Q: The target is an ABC transporter domain-containing protein from Fusobacterium: MLLTVEDLTKIYIKKKILNNVSFSVKKGEIFGVLGKSGAGKSSIGKILLQLLKPTTGTILFEGKALSEVPRKDIQAIFQDPYSALNPSLKIGETLEEPLIANGISQKEKRRKKVEETLVKVGLLESDYEKYPEELSGGQQQRVCIAGAIILSPKLIICDEPIASLDLAIQVQILDLIHKINQEEGITFIFITHNLPAVYRIADRILLLYHGEVQEIQEVEEFFKNPKSDYGKKFLQTLNLIKNI

The starting design is a 74-residue minibinder: MSEAEWLKLEIEKYKKLKQEAEEEFEKYLKEQKAKPDFSEDNPEFVEVKDEYEDIDGYHQNQVDWLQFKLDKLQ

Backbone model:
């Protein structure tokens, strides 16, 4: 197991945001965290990124406490690519920042790593020289993904990574994430309310409702045979919308 | 400007947007509570409150994710 979470509880201002959440994630897996707004999904992501402390519970990453994990090993992809890139820097300069912060002092080594990473996300080495305004929204999101993978992390937390993108770009970004997972072996936790996205790329899903795990299943089995009452209602509501 | 400086300015921008939305909702709430027949269950009030909560959450998420990027550089 790459990640083990046991009895994770978060209380904020006397409100249980998460209540005894338990799950595990395998190395190289795309694990979906599915639920509606207010279900606690983003709190799981923020806790794993150490932006929020749990009230109680145990989190082990490769058998170690989360506080012992180097920051480079757990990275994130955010919802809005347009606000994620410094407009006064070339994208190559932005992508060098985490390399500098992690002790890669030679400019030539950083440049080479940036160019290789740009190619991995379907951009050109020459895009190093561009400013964000010279890129489409899809290209900007690919740069953000490059920033997440450039340190060769073991885990990437994606929190609604396609929510701000048009439909055609959403599919391209999902396929890119899947390709990176397959080729680089990077584990993903994919937090979303978007059922089609989960079905397209996730291996397993955790269905969350009011801070509680309703079920954890293989994606295909969830869509075929949801186990929980909430899972049945969740899929039934979606099918009703589609039939209209 | 540097990445760190830019991130700090973006964080402050979203904190201000969050504050402005909160002040606007507080003003609306005071105006509604001044009505003799005010109810928190009124459908129009609930709709306005839900919209505010969505905007507030969006701004907070931007602050949190920008802070994560800033922390990564340090």

Where do they meet?

A: All structures and binding outcomes here are computed, not measured. Binder helix 2 lays W65 and F68 on a hydrophobic patch formed by target L49, L51 and F78, while its polar side chains reach target K46, D80 and S83. On binder helix 1, W6 rests against the target stretch from A84 to P87, and E3 sits beside target E97.

Q: What does E3->K + F68->Y do to the binder?

A: Predicted binding is far weaker, so the start remains the running best. Originally, E3 touches target E97 and F68 nestles among target L49, L51, Q75, A76 and F78. The variant cannot be placed reliably. A hydroxyl may suit that largely nonpolar patch poorly, but either swap could be responsible.

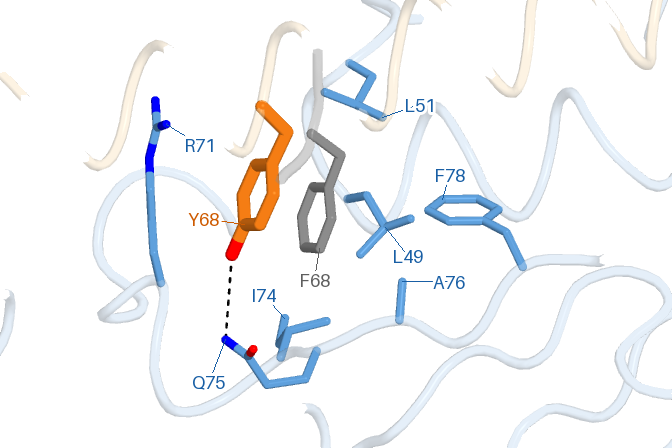
F68->Y is shown near target L49, L51 and F78, with the old side chain gray, the new one orange and target residues blue. Here and below, any dashes link polar atoms that lie close in one sampled model; the discussion ignores those that don't recur across predictions.

Q: What about E3->N?

A: It is predicted to be tolerated, with binding about the same. Asparagine hydrogen-bonds to target E97 and touches target L89, while binder K72 meets target Q75. Binder K69 loses its hydrogen bond to the target A84 backbone, which may offset those gains. The swap is not kept.

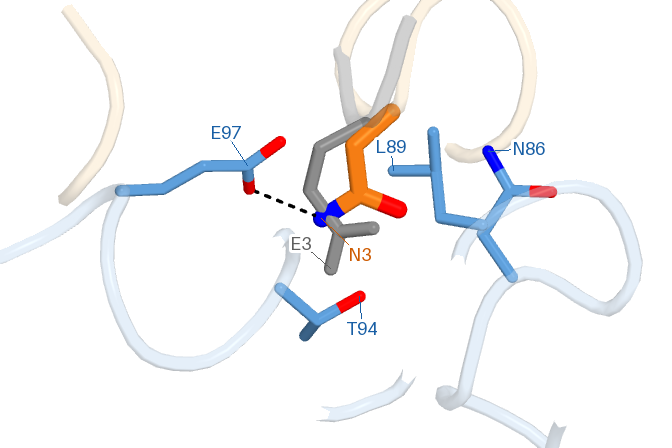
E3->N is shown with target N86, L89, T94 and E97.

Q: How does W6->K + K69->P fare?

A: The pair is predicted to be severely damaging and is dropped. In the start, W6 covers target A84 through P87, and K69 contacts target F78 and the A84 backbone. No dependable pose emerges for the variant. Losing the broad ring could matter, as could a proline distorting helix 2.

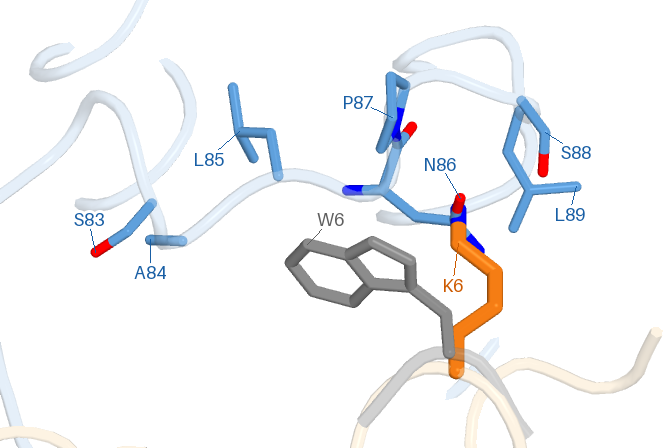
W6->K is laid onto the earlier design's pose, beside target S83 through L89.

Q: And E3->F?

A: Predicted binding is weaker, and the start stays the running best. Glutamate lies against target E97, but this variant's placement is uncertain, so its contacts cannot explain the result. A bulky nonpolar ring may be a poor partner for the polar groups nearby.

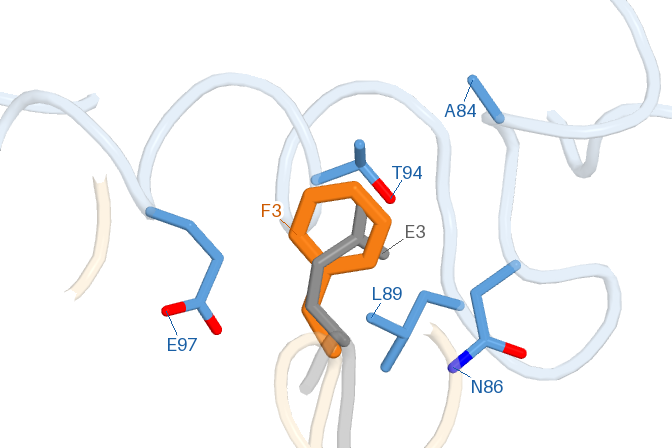
E3->F appears with target N86, L89, T94 and E97.

Q: What happens with N61->W, on helix 2?

A: This swap is predicted to be damaging and is left behind. Asparagine hydrogen-bonds to target K46, whereas the tryptophan variant has no trustworthy pose. The large ring probably crowds the site, and it lacks the side-chain oxygen that can accept lysine's hydrogen bond.

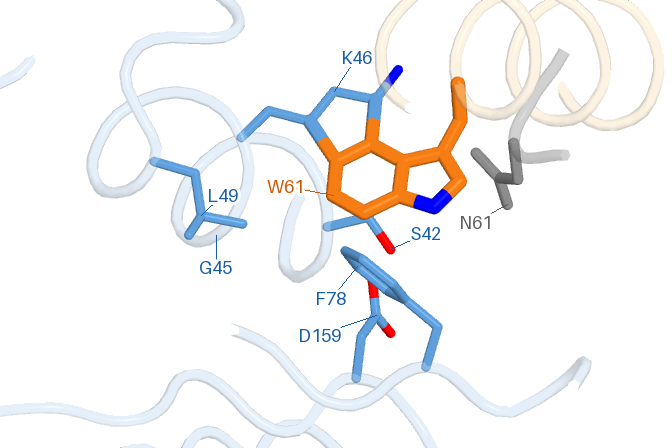
N61->W is drawn with target S42, K46, L49 and D159.

Q: Further along that helix, what about D71->F?

A: Predicted binding is essentially unchanged, so the running best keeps D71. Both residues hydrogen-bond to target R71 through their backbone, which needs no particular side chain. The ring adds contact with that arginine, to no evident benefit.

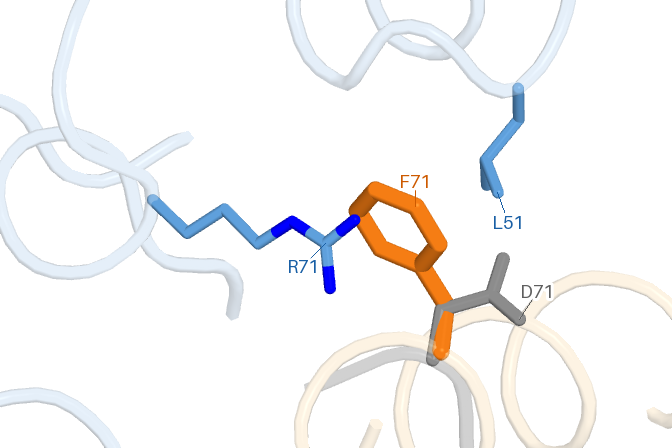
D71->F is shown beside target L51 and R71.

Q: What comes of E10->Q + W65->Y?

A: The pair is predicted to be advantageous and becomes the running best. Tyrosine retains tryptophan's contacts with target L49, L51, F78 and D159, reaches target K46, and hydrogen-bonds to target D159. On helix 1, E10 has no steady contact and Q10 only grazes target S83. Elsewhere, binder D54 and N61 gain hydrogen bonds to target S37 and S42, respectively, and binder Y58 meets target Q79.

Tyrosine plausibly fits because its ring covers the hydrophobic patch while its hydroxyl serves the charged edge, though neither swap is tested alone.

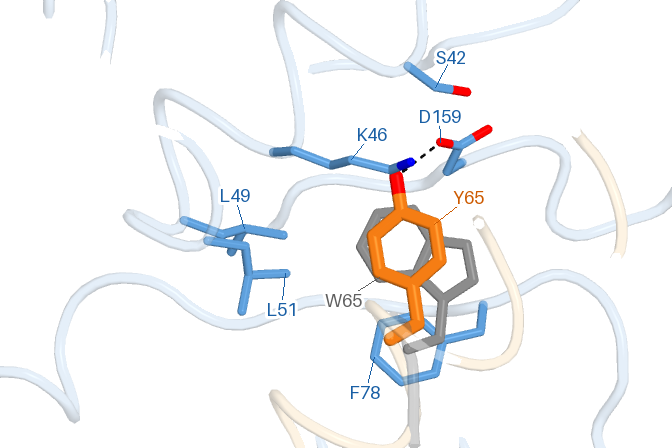
W65->Y appears among target K46, L49, L51, F78 and D159.

Q: How does E3->N behave in this background?

A: Predicted binding is stronger, and the swap is carried forward. Where glutamate simply touches target E97, asparagine hydrogen-bonds to target N86, T94 and E97. A neutral amide can both donate and accept hydrogen bonds, and it avoids putting like charges together. Since the same swap makes little difference in the starting design, the benefit seems to depend on the surrounding interface as well.

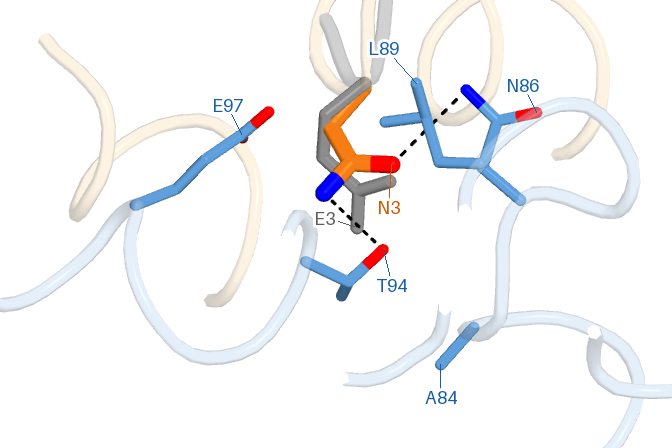
E3->N is drawn with target A84, N86, T94 and E97.

Q: What about D64->H + L73->S, both on helix 2?

A: Together they are predicted to be damaging, so neither is kept. Histidine replaces the salt bridge to target K46 with a hydrogen bond. Serine scarcely reaches target E97, which leucine rests against, and binder N3 loses its hydrogen bonds to target N86 and T94. Lost charge pairing and reduced packing may both contribute.

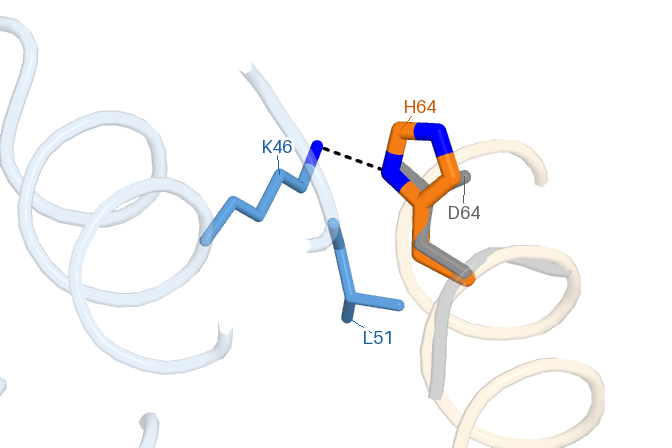
D64->H is shown beside target K46 and L51.

Q: And D71->S + Q74->N?

A: These are predicted to be tolerated, with no clear change, and the running best stands. D71 only brushes target R71, while S71 hydrogen-bonds to it through the binder backbone. At the tail, Q74 has no steady partner and N74 skims the same arginine. Binder Q62 gains hydrogen bonds to the target Q79 and D80 backbone, but binder N3 and N61 lose theirs to target T94 and S42. The changes may cancel.

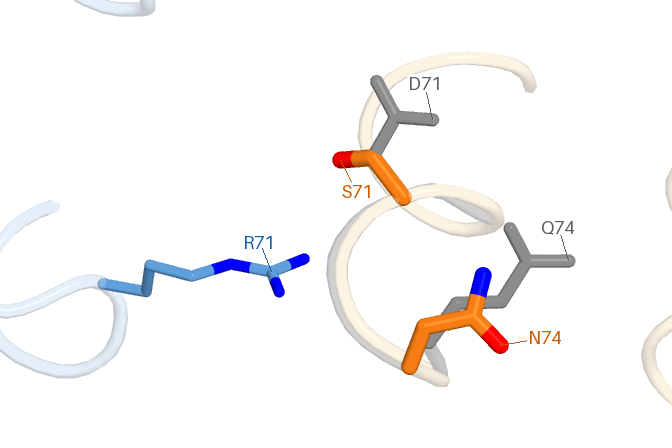
D71->S + Q74->N appears with target R71.

Q: What does L7->F + D64->W do?

A: Predicted binding is weaker, and the pair is set aside. On helix 1, phenylalanine sits more fully against target A84 than leucine does, and binder Y65 also reaches that alanine. Tryptophan contacts target K46 and L51 but cannot form aspartate's salt bridge. The added packing apparently fails to make up for that loss.

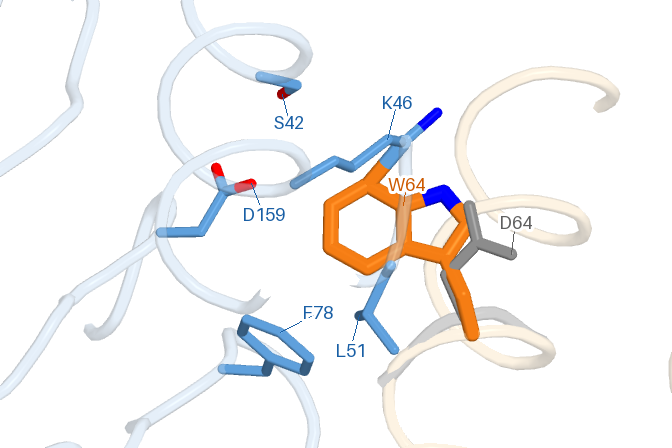
D64->W is drawn with target K46, L51 and F78.

Q: How about N3->Q + K72->G?

A: This variant is predicted to be advantageous and takes over as the running best. Glutamine stays against target T94 and E97, trading asparagine's hydrogen bonds for one to the target A84 backbone. On helix 2, K72 hydrogen-bonds to the backbone of target R71 and I74, but holds its positive charge near that arginine. Glycine makes only glancing contact with target R71 and A101.

Binder Q62 and L66 also gain contact with target F78, and binder K69 hydrogen-bonds to the target A76 backbone. Relieving repulsion may let helix 2 settle better, but the two swaps' contributions cannot be separated.

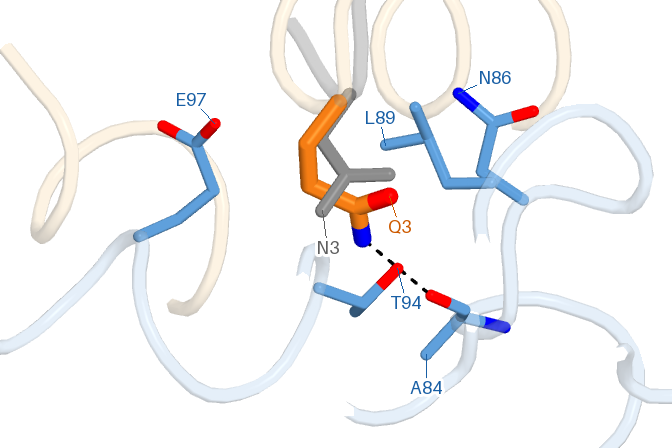
N3->Q is shown with target A84, N86, T94 and E97.

Q: What happens with L7->P + L66->F?

A: Predicted binding is far weaker, so both leucines stay. L7 touches target A84, whereas proline has no steady contact. Position 66 shifts from target F78 and A84 to target S83 and A84. Despite some new contacts along helix 2, binder M1 and S2 lose their hydrogen bonds to target N86, as does binder Q3 to target A84. Proline lacks the backbone hydrogen a helix needs and may unsettle helix 1, though phenylalanine could share the blame.

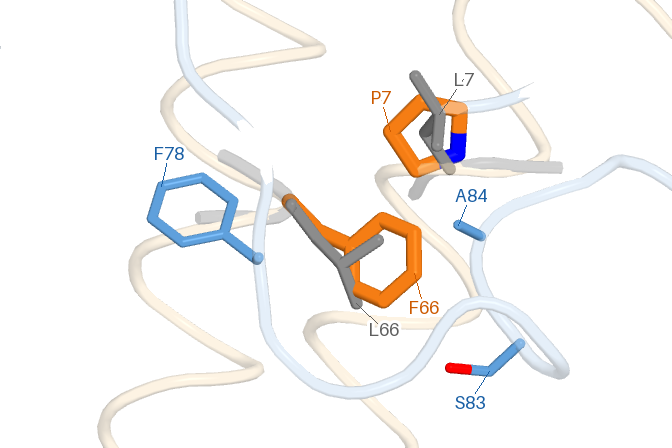
L7->P + L66->F appears beside target F78, S83 and A84.

Q: And Q10->H + F68->L?

A: The combination is predicted to be damaging and is not adopted. Position 10 grazes target S83 either way. Leucine retains target L49 and L51 but misses target R71, Q75 and A76, which phenylalanine reaches. Among other shifts, binder W6, N61 and Q62 lose interactions with target L85, S42 and F78, respectively. Reduced coverage at 68 is the likelier cause, though it is not isolated.

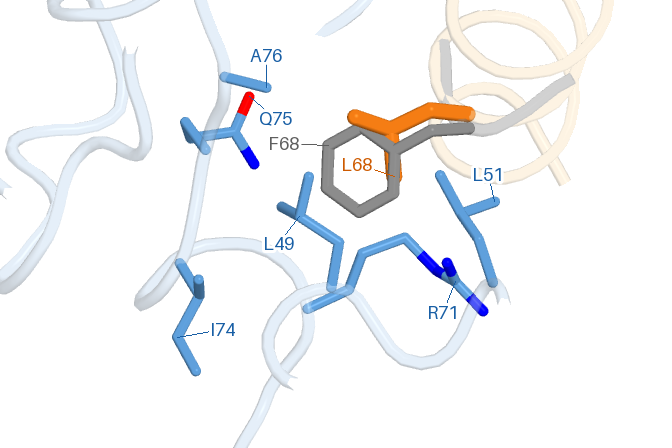
F68->L is drawn among target L49, L51, R71, Q75 and A76.

Q: What does D64->N do?

A: Predicted binding is weaker, so D64 stays. Asparagine still touches target K46 but forms no salt bridge, and binder Q62 and Y65 lose contact with target F78 and L51, respectively. Because this lone swap removes the charge while roughly preserving size, it suggests the charge matters, consistent with the histidine and tryptophan variants.

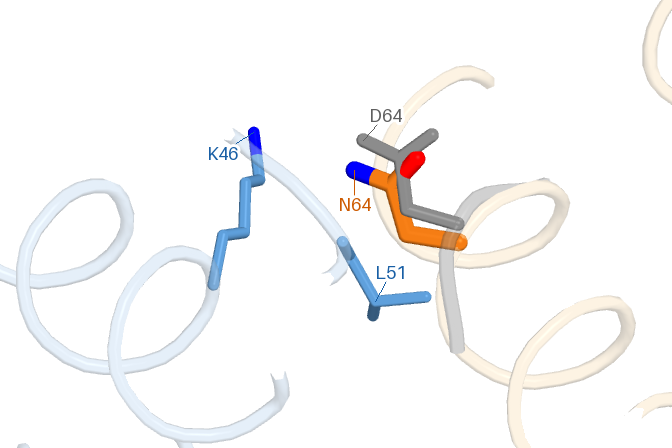
D64->N is shown beside target K46 and L51.

Q: Which design is best overall?

A: The one carrying E3->Q + E10->Q + W65->Y + K72->G, with a confidently modelled interface and far stronger predicted binding than the start: MSQAEWLKLQIEKYKKLKQEAEEEFEKYLKEQKAKPDFSEDNPEFVEVKDEYEDIDGYHQNQVDYLQFKLDGLQ

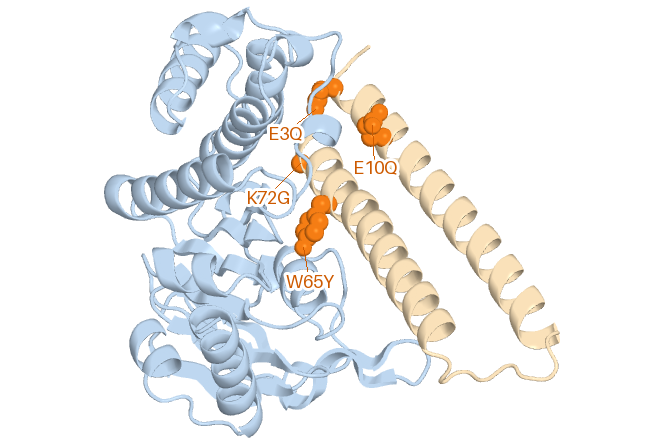
The whole final complex shows the target in pale blue, the binder in pale orange and side chains that differ from the start as orange spheres.

Q: What does this target want from a binder?

A: The predictions favor aromatic rings over the target's L49, L51 and F78 patch, with binder F68 giving broad coverage and Y65 also hydrogen-bonding to target D159. Binder L66 and K69 add packing against target F78. Around this core, they favor a negative charge at binder 64 facing target K46, a compact polar residue at 61, and hydrogen bonds from binder D54, Y58 and Q62.

On helix 1, the favored arrangement has a neutral amide at binder 3 near target E97, W6 against target L85 through P87, and the opening backbone bonded to target N86. The predictions argue against bulky rings at binder 3 or 61 and against neutralizing 64. More tentatively, since the evidence comes from paired swaps, they disfavor helical prolines, tyrosine or leucine at binder 68, and a positive charge beside target R71.